# Binding a helix-and-loop surface of sigma-70

The chemical problem at this site is to cover nonpolar side chains on the target's helices while satisfying the polar groups and exposed loop backbone beside them. The target is RNA polymerase factor sigma-70 from Phycisphaerae, possibly a single domain of it.

Target sequence: MKGLFAVTEPRSHDGQEVFEILVREHAGMLTAYLHSLLNNTSDVDDLFQETMVVAWRRLDDYDRARPFGLWLRGIARNLVLAHYRKGTSAPKWYSPEVLDALDTRFETLASDQGETFRERVDALLGCIQKLSDRLRQVIELAYGRGMSLRDIALTLNEQEVAVRKRAQRARNQLYNCLQNLNG

The starting design is a helical minibinder of 72 residues: MSRSERIAEAMLDFKNDKAEELKDALENGGSDEEIDEAAGNLAFAAFLVMEYERGDLPDEFVDEFARRYLRR

The two are predicted to dock like this:
């Protein structure tokens, strides 16, 4: 993932940082969404990467009044549909009508509740500032600098398992913080 | 095959079973509640696969999943 942003056309410094943070916030949701539509990890990984390339290239087309997660899933859905049309030896298990119905139900369960892109960014930045220094450091290294948990562990002179537990705690606290702002 | 690989396969199988349940509910005219529950189960299973692939699931949860799904 980190290399995709390095090979695409650069944007302003603040826009690139915000995009990378929001993509990483939604990466788990997008991976899960693609797993719900595709049978194997290889196709999920391929279409995830293609979704990120398209999103980066078309970021200026994104309607900032709409939730970023919905826009991202729309791109992924189109790529999944194209993947099904290119189907060679792998059978499709969804028709377009089933895919539309699935997307509607998944959006109901996985959508980010209609928040605008700007509101989402502000909420995320505010929630990051509420993390302890130790948790925020891991989030900034993982999402702001795109470091793997292994590389973070090496940088901090800590065991990878300890960094992994800290990252999970940070993500849980961010999730809880974002949920409280919505509710 | 390693334990880790067997767990990964079991989680993919679990997710694919939930995808079939959703497909069946949609194709058989399931109620909105049945479809919402099936979609939620699929989303949860897909999320488990994603979290396991990233190494982000708590060890206790992985051990409990393995106890329930690798032995049957």
């Amino acid at each position: 993932m980190k290399g995709l942003f390095a090979v695409t056309e650069p944007r302003s410094h603040d826009g690139q940082e915000v995009f990378e943070i929001l993509v990483r916030e939604h990466a788990g949701m997008l991976t899960a969404y693609l797993h719900s539509l595709l049978n194997n990890t290889s196709d999920v990984d391929d279409l995830f990467q293609e979704t990120m390339v398209v999103a980066w290239r078309r970021l200026d087309d994104y309607d900032r009044a709409r939730p970023f997660g919905l826009w991202l899933r729309g791109i992924a859905r189109n790529l999944v549909l194209a993947h099904y049309r290119k189907g060679t030896s792998a059978p499709k298990w969804y028709s377009p009508e089933v895919l539309d119905a699935l997307d509607t139900r998944f959006e109901t369960l996985a959508s980010d509740q209609g928040e605008t892109f700007r509101e989402r960014v502000d909420a995320l930045l505010g929630c990051i500032q509420k993390l302890s220094d130790r948790l925020r450091q891991v989030i900034e290294l993982a999402y702001g600098r795109g470091m793997s948990l292994r590389d973070i562990a090496l940088t901090l002179n800590e065991q990878e398992v300890a960094v992994r537990k800290r990252a999970q705690r940070a993500r849980n606290q961010l999730y809880n913080c974002l949920q409280n702002l919505n509710g | 095959m390693s334990r880790s690989e067997r767990i990964a396969e079991a989680m993919l199988d679990f997710k694919n079973d939930k995808a079939e349940e959703l497909k069946d509910a949609l194709e058989n005219g399931g109620s909105d509640e049945e479809i919402d529950e099936a979609a939620g189960n699929l989303a949860f299973a897909a999320f488990l696969v994603m979290e396991y692939e990233r190494g982000d699931l708590p060890d206790e949860f992985v051990d409990e999943f393995a106890r329930r799904y690798l032995r049957r």

All structures and binding outcomes here are computed, with no affinity measurements behind them. Each round makes substitutions in the incumbent, the best design so far, and is judged against it.

## The contact face of helix 2

Following L to G at position 42 in round 1, the binder is predicted to bind far less tightly. Its leucine lies against target S36 and L102, and the glycine variant has no reliable pose. Removing the side chain probably empties a central packing site.

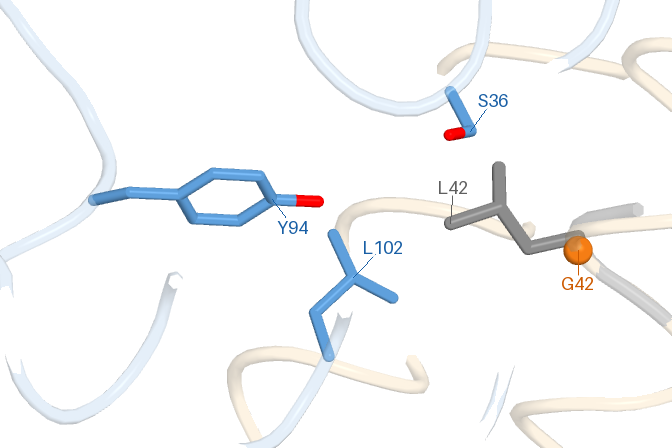
L to G at position 42 near target S36, Y94 and L102, with the old side chain gray, the new one orange and target residues blue. In every panel, a dashed line is a polar contact in that particular model; a bond that most other predictions lack is treated as absent in the text.

In round 2, the variant with E to Q at position 53 is expected to keep the incumbent's affinity. Although the pose shifts, glutamine retains glutamate's hydrogen bonds to target H35 and T41, so the charge appears dispensable. The incumbent stays.

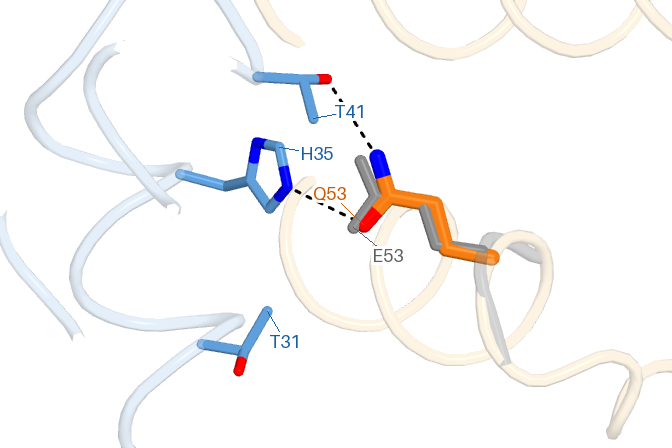
E to Q at position 53, with target T31, H35 and T41.

For A to Q at position 46 in round 3, the prediction is a large loss of affinity. Alanine fits against target A32, H35 and S36, whereas glutamine yields no dependable pose. The space is probably too shallow for a long side chain.

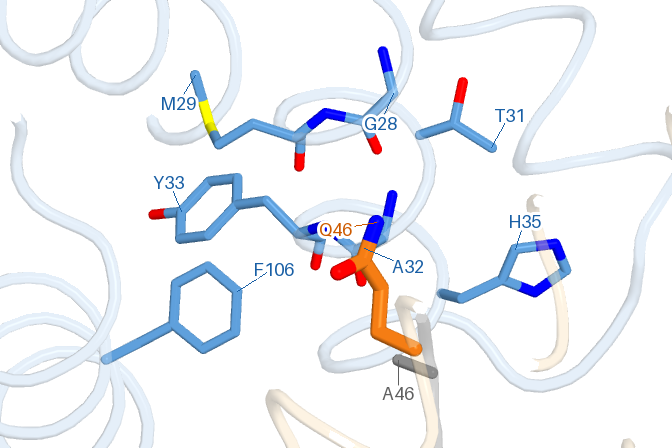
A to Q at position 46, with target residues including A32 and H35.

Round 4 combines A to N at position 39, A to P at position 43 and V to A at position 49, and is predicted to give a poorer binder. The original residues respectively graze target R105 and L109, meet F106 and rest on H35; the variant has no convincing pose. Proline may disrupt the helix, but no substitution is isolated.

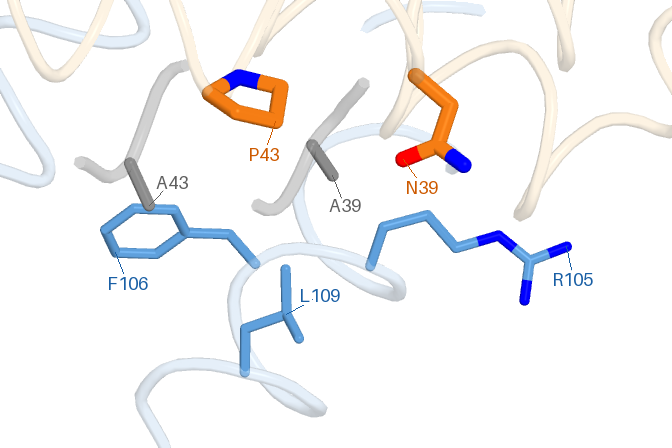
A to N at position 39 and A to P at position 43, with target R105, F106 and L109.

## Packing along helices 1 and 2

Following L to I at position 26 in round 5, the binder is predicted to bind more tightly. This helix 1 position trades contact with target A101 for V98. The pose shifts, bringing binder E51 against target F117 and adding a backbone hydrogen bond between binder D56 and target R118. Isoleucine's earlier branching may favor this seating, and the variant becomes the incumbent.

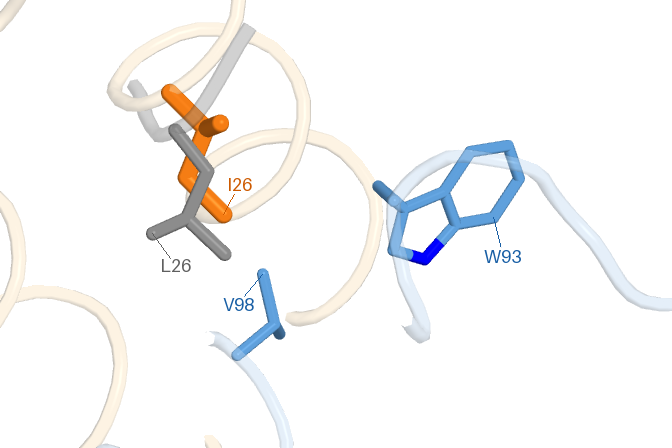
L to I at position 26, with target W93 and V98.

In round 6, the variant with L to N at position 42 is expected to lose much of its affinity. Leucine's packing on target S36 and L102 again gives way to an unresolved pose. Asparagine is close to leucine in size but polar, suggesting that this site needs hydrocarbon as well as volume.

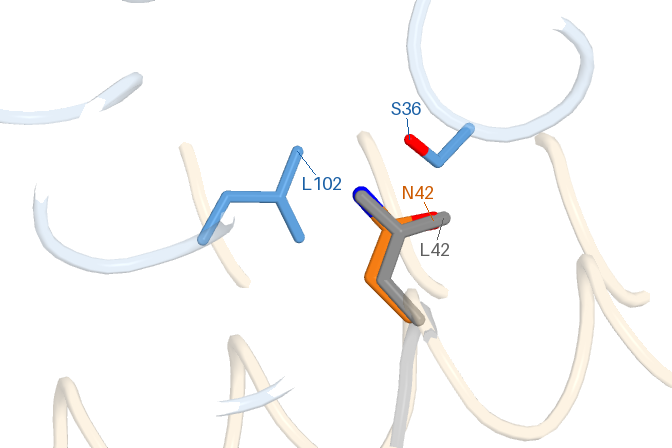
L to N at position 42, with target S36 and L102.

For A to G at position 19 in round 7, the prediction is a large gain in affinity. The helix 1 alanine only grazes target Y94, and glycine only grazes W93. In the shifted pose, however, binder L12 meets target N39, and binder K15 and N16 hydrogen-bond to it, while some contacts with target H35, R105 and L109 disappear. Losing the methyl group may let helix 1 settle against the N39 loop. The glycine is carried forward.

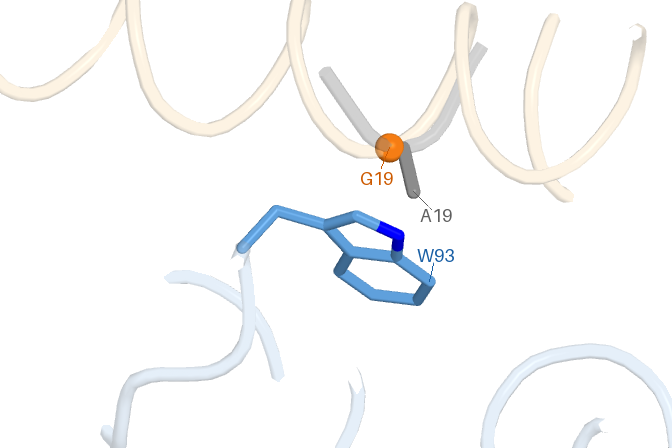
A to G at position 19, with target W93.

## The margins of the helical face

In round 8, G to A at position 40 is predicted to leave binding essentially unchanged. The pose shifts, and a faint contact from helix 2 to target R105 becomes proper packing, apparently too peripheral to matter. Glycine stays.

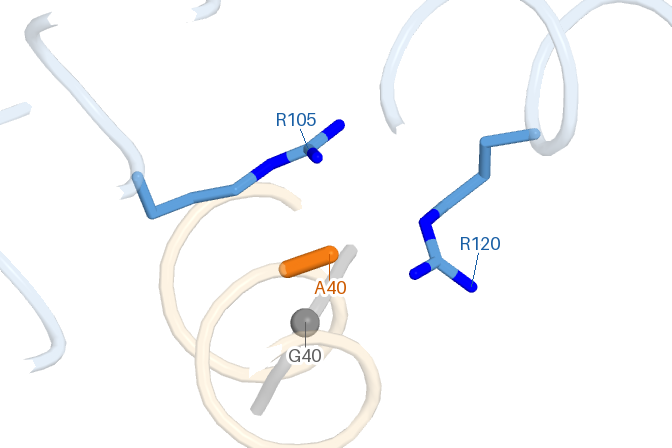
G to A at position 40, with target R105 and R120.

Following A to G at position 10, G to S at position 19 and E to K at position 64 in round 9, the binder is predicted to bind far less tightly. Position 10 remains without steady contact, and K64 in helix 3 only brushes target Q129. Serine replaces glycine's slight touch on target W93 with a hydrogen bond to Y94, but the pose moves and binder L12, K15 and N16 all lose target N39. This fits a need for minimal bulk at position 19, although the other substitutions may contribute.

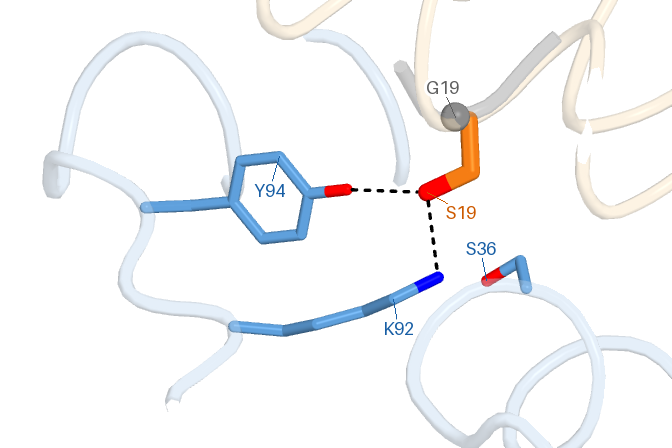
G to S at position 19, with target S36, K92 and Y94.

In round 10, the variant with L to Y at position 48 is expected to match the incumbent's affinity. Neither side chain on helix 2 holds a steady target contact, which probably explains the tolerance. Binder F47 reaches target M29 as the pose shifts, without evident benefit, and the incumbent stands.

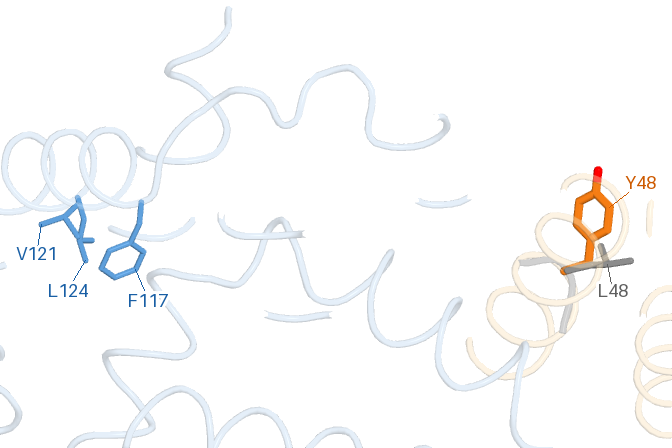
L to Y at position 48, with target F117, V121 and L124.

## The target's H35 helix and adjoining loop

For K to L at position 15 in round 11, the prediction is a large drop in affinity. The helix 1 lysine hydrogen-bonds to target N39 and to the backbone of H35 and L38; leucine cannot, and merely brushes H35. Binder L12 and N16 also lose N39 in the altered pose. The lysine's amino group probably anchors this region by satisfying carbonyls at the end of the target helix.

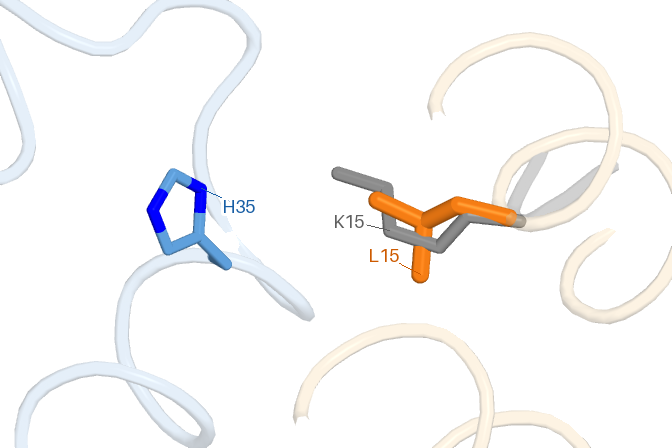
K to L at position 15, with target H35.

Round 12 joins A to G at position 46, V to I at position 49 and M to A at position 50, and is predicted to give a better binder. Position 46 goes from packing on target H35 and S36 to lightly touching them and A32, while isoleucine preserves valine's contact with H35. Alanine keeps methionine's contacts with T31 and A32 but gives up G28 and H35.

The pose shifts, so that binder L42 gains a backbone hydrogen bond to target S36, binder K15 packs on S36 and binder F47 reaches M29, though binder A39 and E53 each lose a contact. Smaller residues may let the helices approach more closely, but the credit belongs to the set, and all three enter the incumbent.

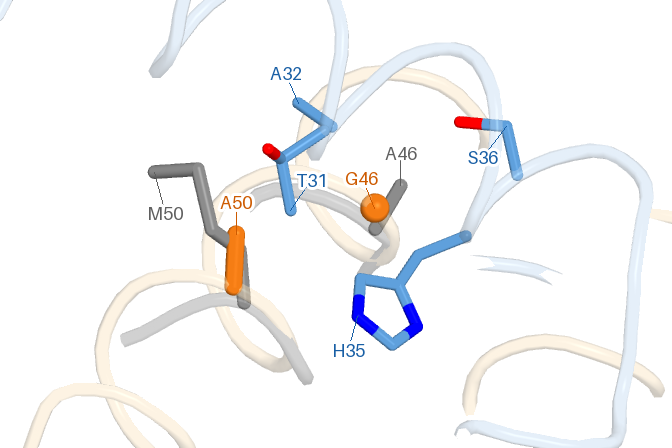
M to A at position 50 and A to G at position 46, with target T31, A32, H35 and S36.

Following G to L at position 19, L to V at position 42 and G to T at position 46 in round 13, the binder is predicted to bind less tightly. Leucine packs on target W93, and threonine packs on A32, H35 and S36 and hydrogen-bonds to the A32 backbone, where the glycines made only glancing contact. Valine retains target L102 but loses W93 and the backbone bond to S36. Either the added bulk or the shorter residue at position 42 could be responsible.

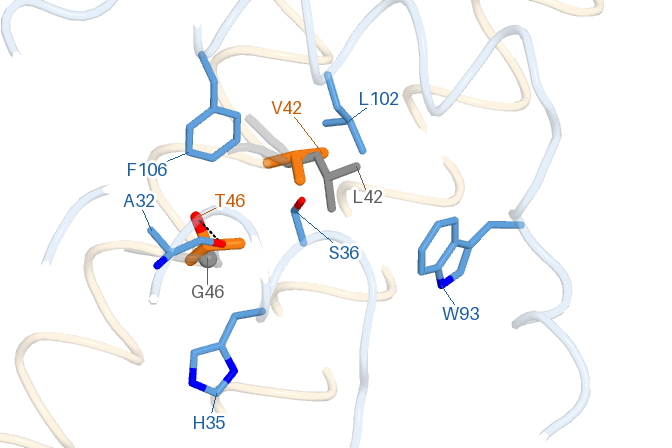
G to T at position 46 and L to V at position 42, with target residues including A32, S36, W93 and L102.

In round 14, the variant with K to G at position 15, G to N at position 40 and I to L at position 49 is expected to lose affinity. Asparagine gains a hydrogen bond to target R105, and leucine still rests on H35. Glycine forfeits all the lysine's contacts, and binder N16 loses its bond to target N39. Given round 11, the missing lysine is the likeliest cause, though it is not isolated here.

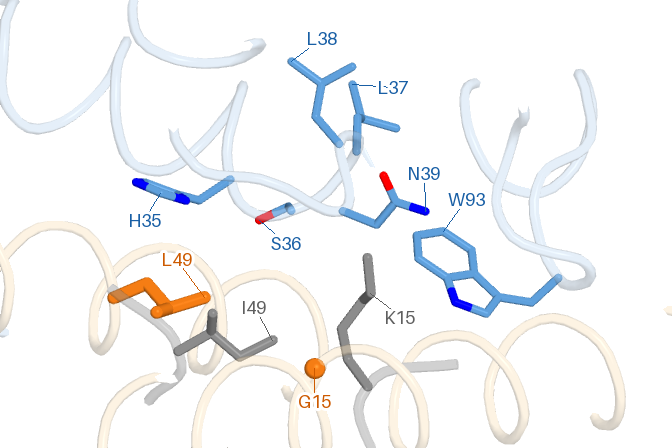
K to G at position 15 and I to L at position 49, with target H35 through N39 and W93.

## Around the target's aromatic residues and R105

For L to I at position 12, E to R at position 20 and F to Y at position 47 in round 15, the prediction is no real difference in affinity. The first two keep their packing on target N39 and W93, respectively. Tyrosine preserves phenylalanine's contacts with target M29, A32 and F106 and adds F117. The substitutions seem to conserve the existing fit, and none is retained.

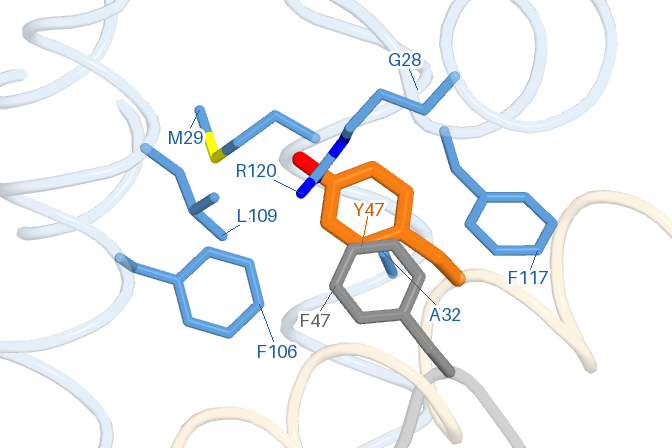
F to Y at position 47, with target residues including M29, A32, F106 and F117.

In round 16, N to Q at position 41 is predicted to leave binding much as it was. Neither amide on helix 2 engages the target steadily, so the extra methylene probably has nothing to act on. Asparagine stays.

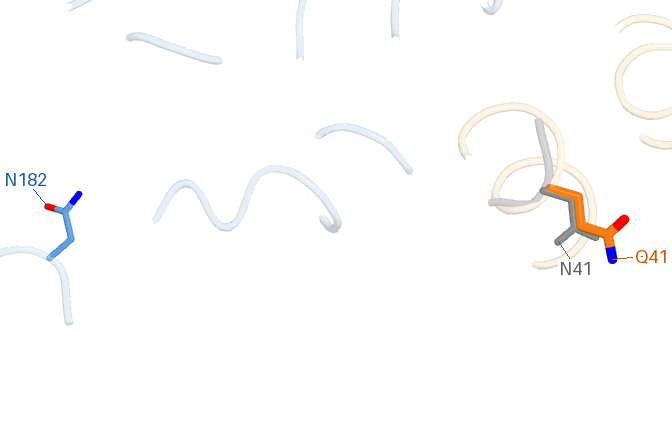
N to Q at position 41, with target N182.

Following E to R at position 20 alone in round 17, the binder is predicted to bind about as tightly as the incumbent, which remains. Both residues lie against target W93 despite a shift in pose. Their aliphatic stems may matter more than their opposite charges.

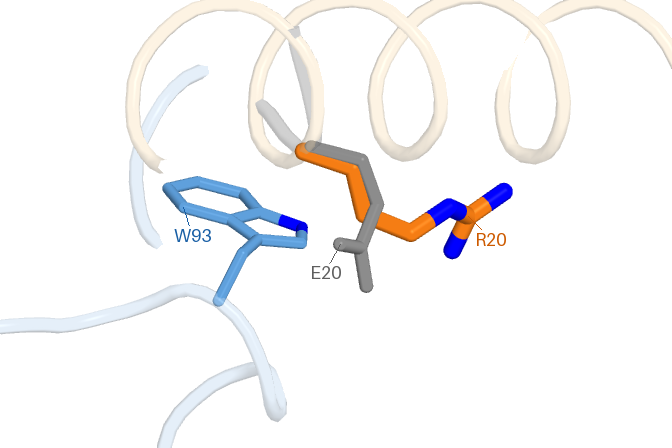
E to R at position 20, with target W93.

In round 18, the variant with G to M at position 40 is expected to keep the incumbent's affinity. Methionine packs on target R105 and L109, where glycine scarcely reaches R105. As with alanine, extra contact at this edge brings no evident advantage, and it is not kept.

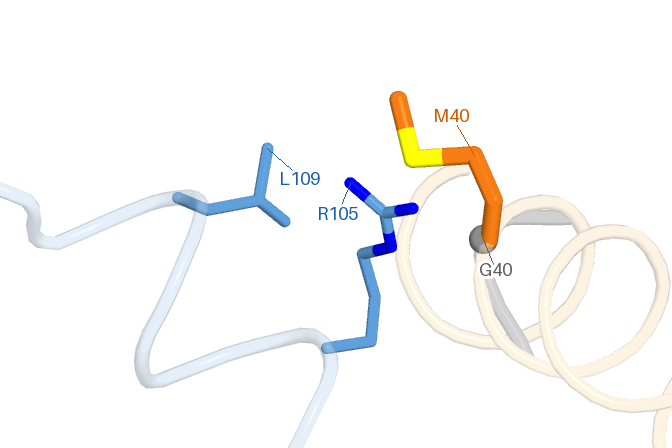
G to M at position 40, with target R105 and L109.

## What the target asks of a binder

The best design overall comes from round 12: MSRSERIAEAMLDFKNDKGEELKDAIENGGSDEEIDEAAGNLAFAGFLIAEYERGDLPDEFVDEFARRYLRR

It differs from the start by G19, I26, G46, I49 and A50. It is predicted to bind far better, and its modelled interface is confident.

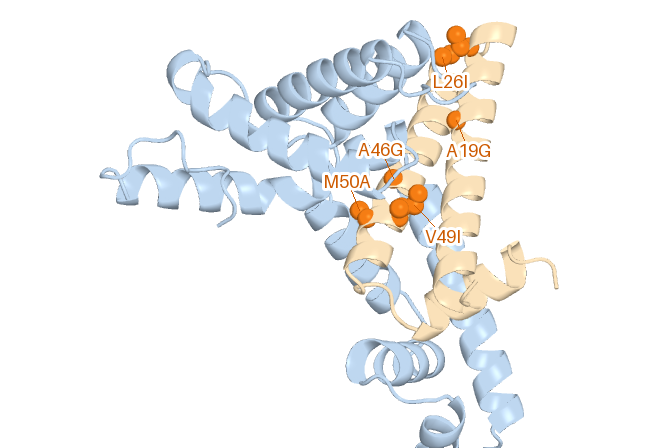
The final complex, with the target pale blue, the binder pale orange and side chains that differ from the start as orange spheres.

The predictions favor two anchors on the binder: a leucine at position 42 against target W93 and L102, and a lysine at position 15 bonding to target N39 and the backbone of H35 and L38, supported by binder L12 and N16. They favor glycine at position 19 and isoleucine at position 26, beside target V98. Along the target's H35 helix they favor small residues at binder positions 46 and 50 with isoleucine at 49, a combination tested only as a set. An aromatic ring at binder position 47 covers target M29, A32 and F106, while binder A43 meets F106 and binder D36 forms a salt bridge with R105.

Binder positions 20, 40, 41, 48 and 53 tolerate the single substitutions tried, without predicted gain. The predictions argue against a tiny or polar residue at position 42, removal of the lysine at 15, a long side chain at 46 and, less directly, renewed bulk at 19 or proline at 43.